Design review of a minibinder against a bacterial Knr4/Smi1-like protein

The target was a bacterial Knr4/Smi1-like domain-containing protein, possibly a single domain of it, and the binder was a 64-residue minibinder.

Target sequence: MLEFHDCEKNISEQEIREVENKLGVFFPADFKAHYLKWNGGTPNKPIFENPNIDYDYIEIRDFIAVKYVRDFGDDPDFTLEGRAVNEWGKMEVPPDLIPYAFDWGGNYICLQKNSGRIYYYVRDVWSDNISTEANFAKNTILIADSFTEFLSYLHTDPEE

Starting binder sequence: SMRIFVLDVHRRYVPAFLKHLRKQGVDYEYDPDTGIVTVYDPPEHIWKALYNEEDDGAIKIIEE

Predicted starting complex, target first:
């Protein structure tokens, strides 16, 4: 059974709506239902592996919490909404992608604003000889068609 | 030349971080009293990720 540990405080539908207003988006219903139950936290099935894509597995570190980030004194810069705004402002994440999870490769797992598709965004590769838009496209990998599908590809980490 | 990173790793991430290093074949030392992890000569994809993990708040790089 998929569970999340070390979640932040539960949030209300109104608090999610405040985030939607701040980011100028409507979250898909499955994404909102998840965050109402599990605000942030670490999944007990941390390995993402989609057999239908040509990409290696992804080891999830954390989901990014909305509003409450107790290890940072609730500093808005470490919330899902604050990080998204800051990353877009610095042109470090494509503006249509909302980071909602970190992996152990130092990268982002993101929700795409209009489609609700799930992308992996690679942060540690940049080519100075092509445009920002070309780098964004090169570093963005479709990994699931929806948040529900993304969760269906999570499995336990076999002990080594 | 050998790269050595001294990291203050947030306690809740320590078990998963050390497992990740072992899976990648990276040599480390861990002091459980302080939470300090010393990482020896990690490959490029590992040490580049450390800077993003510091930006994310999971670790703090004390020395490099």
């Amino acid at each position: 059974m998929l569970e999340f540990h070390d979640c932040e405080k539960n949030i209300s539908e109104q608090e999610i709506r405040e985030v939607e207003n701040k980011l100028g988006v409507f979250f898909p219903a499955d994404f909102k239902a998840h965050y109402l139950k599990w605000n942030g936290g670490t999944p007990n099935k941390p390995i993402f592996e989609n057999p239908n894509i040509d990409y290696d597995y992804i080891e999830i570190r954390d989901f990014i919490a909305v509003k409450y980030v107790r290890d940072f004194g609730d500093d808005p810069d470490f919330t899902l909404e604050g990080r998204a705004v800051n990353e877009w402002g610095k042109m470090e994440v494509p503006p249509d992608l909302i980071p909602y999870a970190f992996d152990w490769g130092g990268n982002y797992i993101c929700l795409q604003k209009n489609s609700g598709r799930i992308y992996y965004y690679v942060r540690d590769v940049w080519s100075d000889n092509i445009s920002t838009e070309a780098n964004f496209a090169k570093n963005t990998i479709l990994i699931a068609d929806s948040f529900t599908e993304f969760l269906s590809y999570l499995h336990t980490d076999p002990e080594e | 030349s050998m790269r050595i990173f001294v990291l203050d790793v947030h306690r809740r991430y320590v078990p998963a971080f050390l497992k990740h290093l072992r899976k990648q074949g990276v040599d480390y030392e861990y002091d459980p009293d302080t939470g300090i992890v010393t990482v020896y000569d990690p490959p490029e994809h590992i040490w580049k990720a450390l800077y993003n993990e510091e930006d994310d708040g999971a670790i703090k790089i004390i020395e490099e």

The site surrounded an exposed loop tryptophan on the target, W104. Acidic residues lay in one patch at D62 and D71 and another at E59, D157 and E160, while R61, R83 and R123 formed a basic patch. The starting binder faced the acids with helix 1 and the basic patch mainly with helix 2, and both helices touched W104.

All structures and binding outcomes here came from prediction, and none was measured. Each round changed the parent, meaning the best design up to that point, and was judged against it.

Round 1. The binder received R22L/D55N, and the predicted outcome was a large decline in binding. In the parent, R22 on helix 1 formed a salt bridge with target E160, and D55 on helix 2 paired with target R83 and R123. The variant could not be placed reliably on the target. Losing complementary charge on both helices was a plausible cause, but neither change was tested alone.

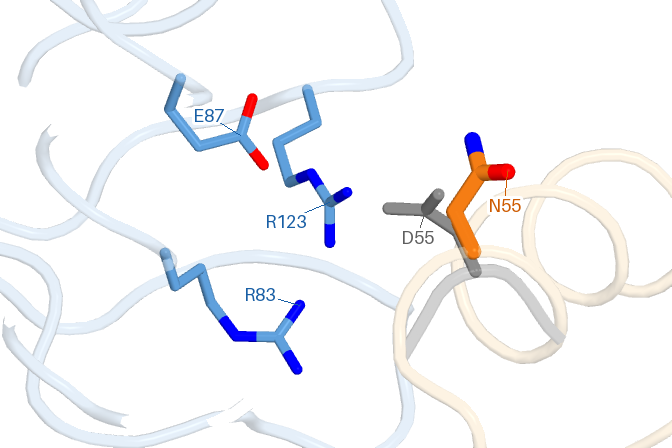
D55N beside target R83, E87 and R123, with the old side chain in gray, the new one in orange and target residues in blue. The close-ups each come from a single predicted structure, whose polar contacts are dashed; the description keeps to bonds found in a majority of the models.

Round 2. With D56L present, the binder's modelled hold loosened sharply. D56, on helix 2, had rested against target R61 and F102 and formed salt bridges with R61, R83 and R123. With leucine there, no dependable binding arrangement emerged. Leucine is close to aspartate in size but offers neither charge nor hydrogen bonds, which probably left the arginines without a partner.

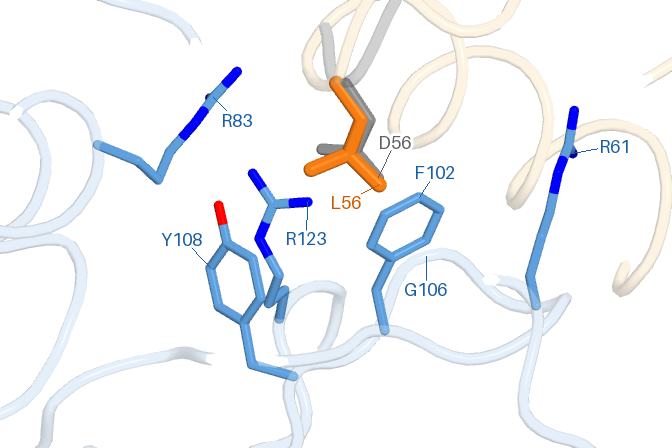
D56L among target R61, R83, F102 and R123.

Round 3. According to the model, F17W/K19F greatly decreased binding. On helix 1, F17 had lain against target W104, while K19 paired with target D157 and touched E160. The variant's position was uncertain. A bulkier ring might have crowded W104, and phenylalanine could not replace lysine's charge, but the effects could not be separated.

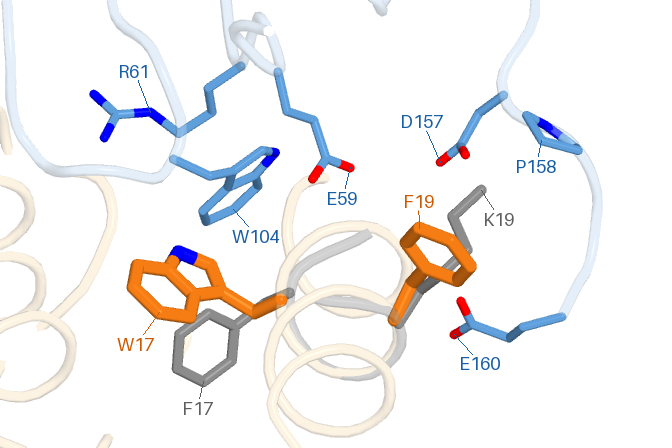
F17W/K19F laid onto the parent's pose, near target W104, D157 and E160.

Round 4. Once E53L was made, the binder was predicted to grip more loosely than the parent. On helix 2, E53 had leaned on target W104, whereas L53 leaned on target R61. Binder A58 also lost its contact with R61, and binder H10 shifted its hydrogen bond to the backbone of target D71. Extra hydrophobic surface apparently did not compensate for leaving the tryptophan.

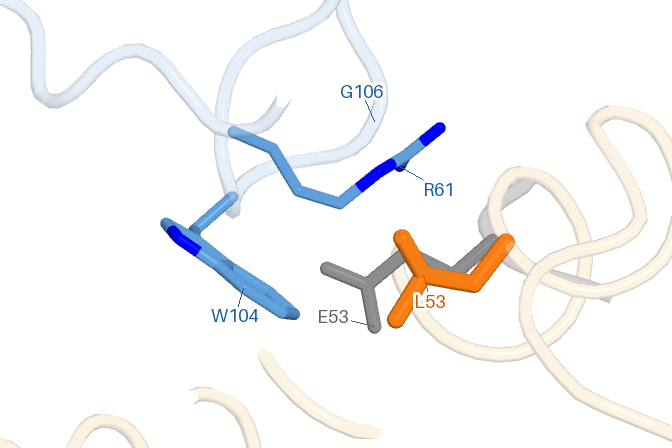
E53L with target R61, W104 and G106.

Round 5. The change was R12N, and computed binding fell steeply. R12, on helix 1, had formed salt bridges with target D62 and D71, despite the like charge of target R70 nearby. The variant gave no trustworthy complex. Asparagine, short and neutral, was presumably unable to span these acids as arginine had.

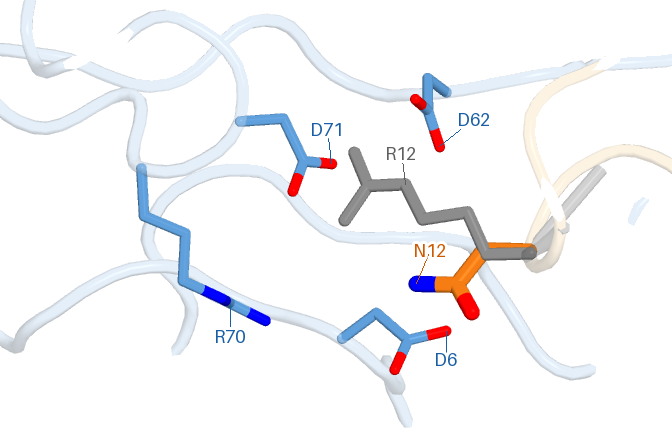
R12N superimposed on the parent's pose, with target D6, D62, R70 and D71.

Round 6. With H20N/D55W in place, the predicted hold became far weaker. H20 on helix 1 had touched target W104 and hydrogen-bonded to its backbone, and D55 had paired with target R83 and R123. The model found no convincing placement for the variant. Either the loss of the histidine ring or the arrival of a bulky, neutral indole at 55 could have been responsible.

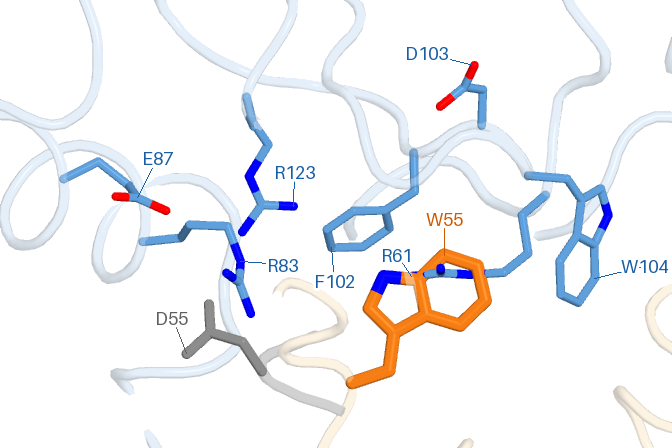
D55W laid onto the parent's pose, near target R83, E87 and R123.

Round 7. In the model, K19R/K23R increased binding, and this variant replaced the starting design as parent. Both helix 1 positions kept their salt bridges, 19 with target D157 and 23 with target E59 and D157. R19 added contact with target E159, and R23 settled against target Y57, E59 and E159. Elsewhere, binder H20 reached target E59, binder N52 hydrogen-bonded to target D124, and the salt bridge to target R61 passed from binder D56 to E53. Arginine's longer reach and flat head probably added contact while preserving charge, though the gain belonged to the pair.

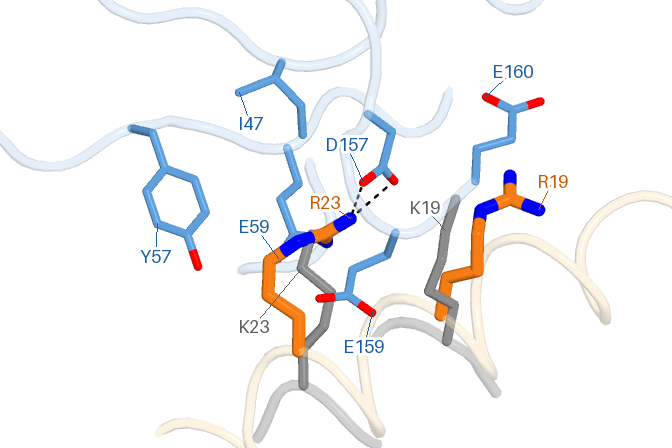
K19R/K23R facing target Y57, E59, D157, E159 and E160.

Round 8. Once D55Y was made, the binder was expected to grip more tightly, and the change was carried forward. Position 55 gave up its salt bridges with target R83 and R123 but kept a backbone hydrogen bond to R83. The tyrosine lay against R83 and hydrogen-bonded to target N86 and E87, while binder A58 gained contact with target W104. This edge of the site mixed positive and negative charges, so a neutral ring with a polar tip may have suited it better than an acid.

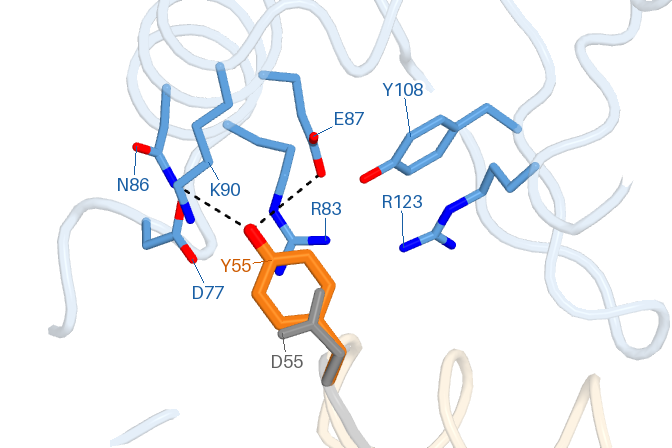
D55Y with target R83, N86, E87, K90 and R123.

Round 9. The binder received Y13F/E53H, predicted binding improved, and the variant became the parent. On helix 1, F13 lacked the tyrosine's hydrogen bond to target D62, but stayed against R61, D62 and W104 and also reached F72. On helix 2, H53 preserved contact with target W104 and added a hydrogen bond to its backbone. Binder R12 gained a salt bridge with target D6. A closer fit around the tryptophan was a reasonable explanation, although neither change could be credited alone.

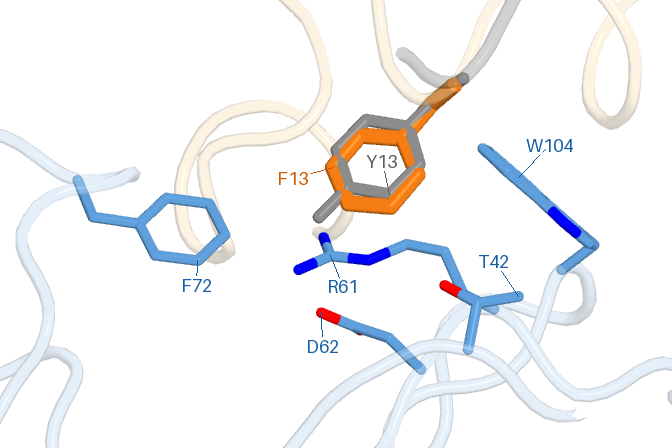
Y13F among target R61, D62, F72 and W104.

Round 10. With R23K/I62L present, the modelled hold stayed about the same, and the parent was kept. K23 lost contact with target Y57 but retained the salt bridges to E59 and D157, suggesting that either basic residue could serve. Binder position 62, on strand 4, made no consistent contact with the target as isoleucine or leucine.

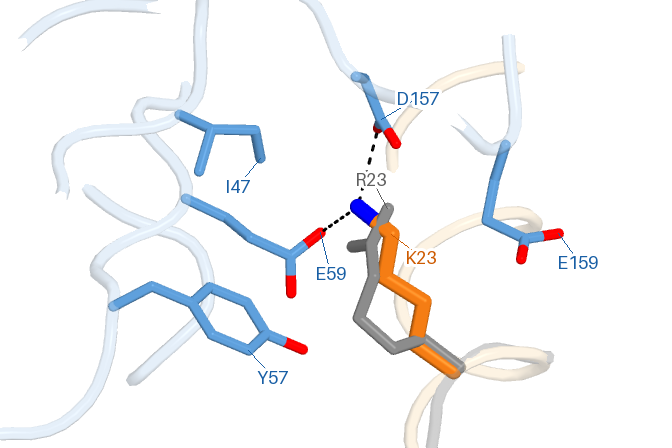
R23K near target Y57, E59, D157 and E159.

Round 11. According to the prediction, D56N decreased binding. N56 still rested on target F102 and hydrogen-bonded to R61, but the salt bridges to R83 and R123 were gone. Farther away, binder R12 lost its pairing with target D6 and D62. Because asparagine nearly matches aspartate in shape, the result pointed to the value of the negative charge. Its remaining polarity may explain why the setback was milder than with leucine in round 2.

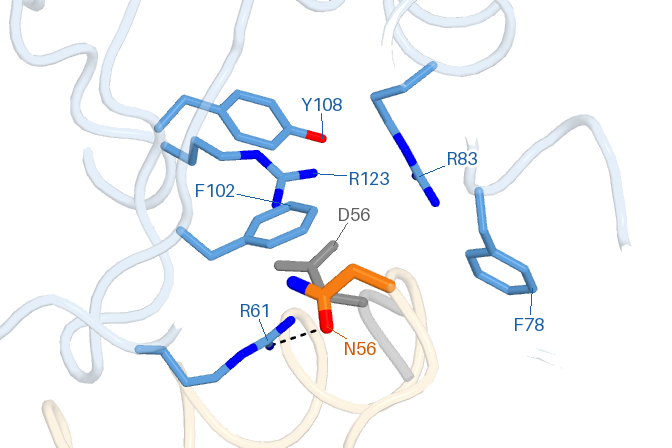
D56N with target R61, R83, F102 and R123.

Round 12. Once R12Y/A58Q was made, the computed grip was much looser than the parent's. R12 had paired with target D6, D62 and D71 and hydrogen-bonded to T42, while A58, in a binder loop, sat against target R61 and W104. The variant had no reliable docked position. Round 5 made the loss of arginine a likely contributor, but the larger side chain at 58 could also have interfered.

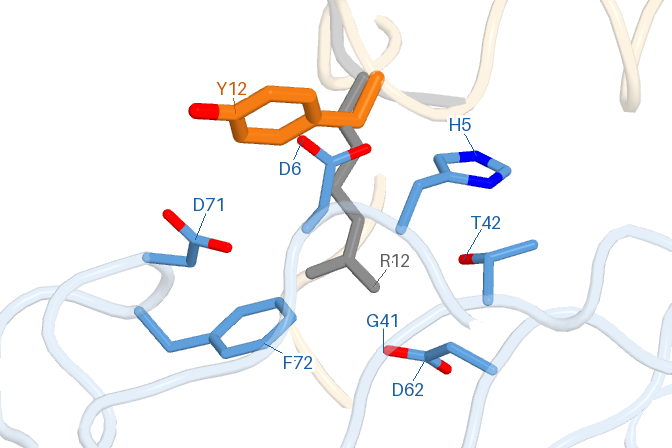
R12Y overlaid on the parent's pose, beside target D6, T42, D62 and D71.

Round 13. The changes were F17N/R19L, and the result was a large drop in predicted binding. They removed the ring that had met target W104 and the charge that had paired with target D157 and E160. The resulting complex was too uncertain to interpret. As in round 3, helix 1 was altered at a hydrophobic and a charged contact together, so either could have mattered.

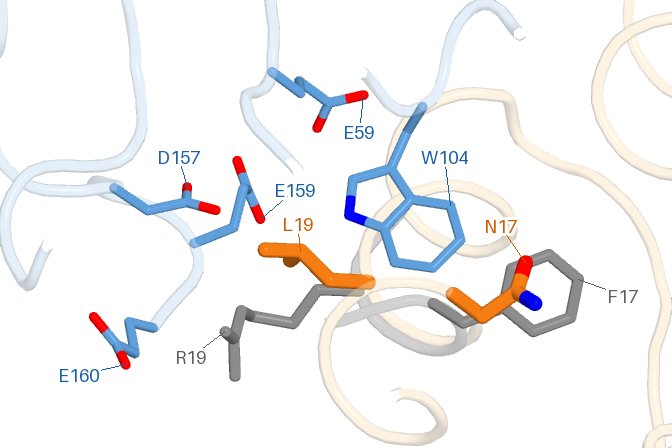
F17N/R19L laid onto the parent's pose, with target W104, D157 and E160.

Round 14. With R12E present, the predicted hold loosened. The arginine's salt bridges and its hydrogen bond to target T42 disappeared, and the glutamate sat close to target D6 and D71, where repulsion was likely. Binder F13 also lost contact with target F72. The contacts did not explain why charge reversal cost less than asparagine had in round 5, though the parents differed.

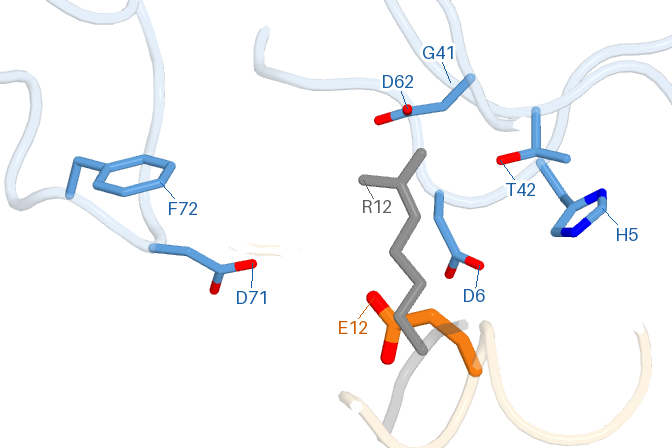
R12E near target D6, T42, D62, D71 and F72.

Round 15. In the model, F17P reduced binding. Proline still touched target W104, and binder R22 and R23 gained salt bridges with target E159. However, binder H10 lost its hydrogen bond to target D71, and R12 parted from target D6. Proline lacks the backbone amide hydrogen that a helix uses, so it may have distorted helix 1 and disturbed the contacts near its start.

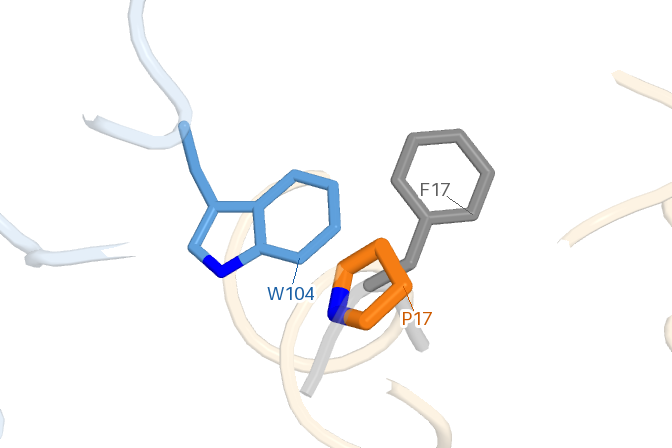
F17P against target W104.

Round 16. Once A58V was made, the binder was predicted to grip about as tightly as the parent, which was retained. V58 touched target R61 but no longer W104. Other contacts were traded: binder H53 gained a hydrogen bond to target R61, while binder H20 lost its bond to the W104 backbone. The loop seemed to tolerate a slightly larger side chain without benefiting from it.

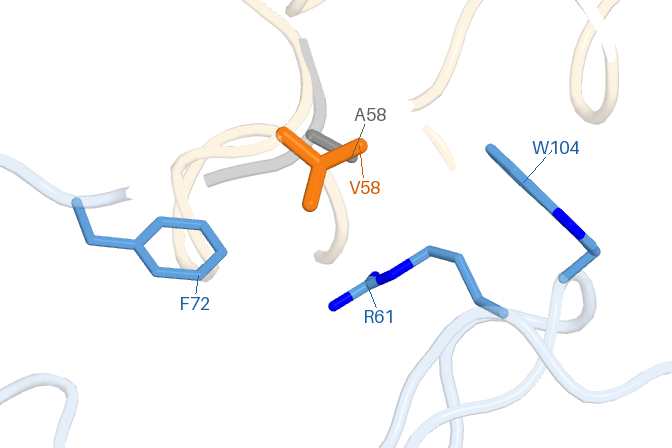
A58V with target R61, F72 and W104.

Round 17. R23K was made on its own, and computed binding was essentially unchanged, so the parent stood. As in round 10, lysine kept the salt bridges to target E59 and D157 and gave up contact with Y57, which therefore appeared dispensable. This hinted that K19R had mattered more in round 7, although that change was never tested alone.

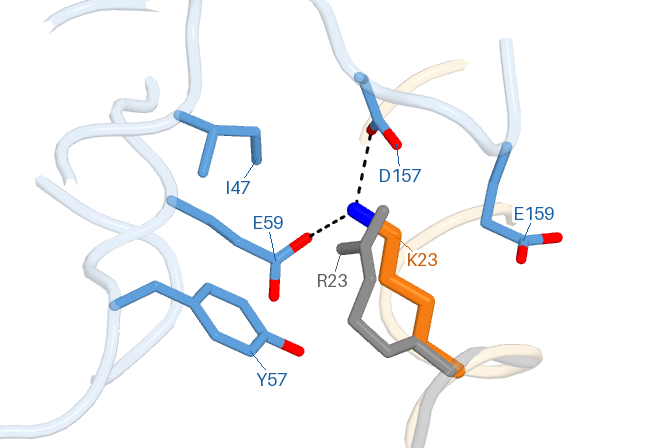
R23K beside target I47, Y57, E59, D157 and E159.

Round 18. With R23Y/Y55W in place, the modelled hold weakened greatly. Y23 merely rested against target D157, without the arginine's salt bridges to E59 and D157. W55 only grazed target F78, R83, K90 and R123, and the tyrosine's hydrogen bonds to E87 and K90 were lost. Both helices thus gave up polar contacts, which probably accounted for the decline, though the share of each change was unknown.

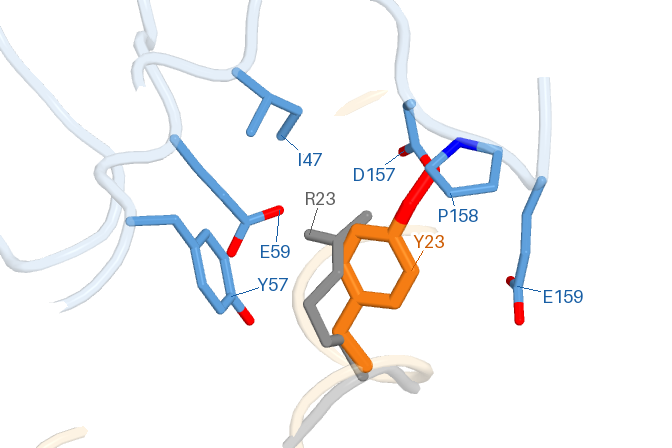
R23Y with target Y57, E59, D157 and E159.

The best design overall came from round 9. It carried Y13F/K19R/K23R/E53H/D55Y and was predicted to bind far better than the starting design, with a confidently modelled interface.

Final binder sequence: SMRIFVLDVHRRFVPAFLRHLRRQGVDYEYDPDTGIVTVYDPPEHIWKALYNHEYDGAIKIIEE

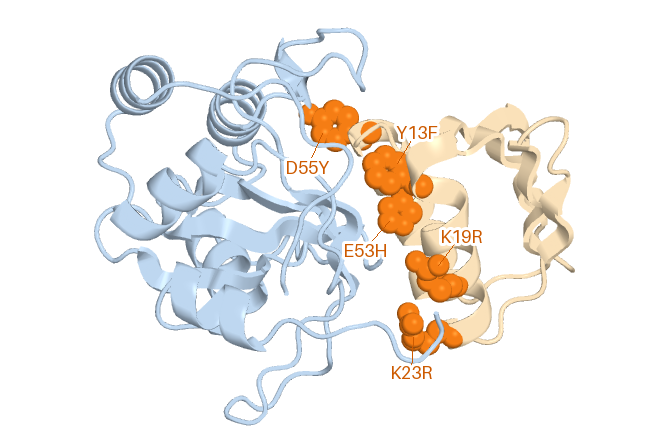
The final complex, with the target in pale blue, the binder in pale orange and the side chains that differ from the start as orange spheres.

The predictions favored a binder that enclosed target W104 and matched the charged patches around it. Binder F13, A16, F17, H20, H53 and A58 formed the enclosure, with the histidines also hydrogen-bonding to the tryptophan's backbone. F13 and H53 were supported only as a pair, and position 58 accepted alanine or valine. On helix 1, the preference was for arginine at 12, facing target D6, D62 and D71, and for positive charge toward the acids around target D157, with arginine at 19 and either arginine or lysine at 23. On helix 2, it was for aspartate at 56 among the target's arginines and tyrosine at 55, lying along target R83 and reaching E87 and K90.

The predictions argued against neutralizing binder position 56, removing or reversing the charge at 12, and placing leucine at 53 or proline at 17. Hydrophobic or aromatic replacements at 19, 22 and 23, tryptophan or asparagine at 17 or 55, asparagine at 20 and glutamine at 58 also appeared in designs with much weaker predicted binding, but only alongside another change, so the case for avoiding each was less certain.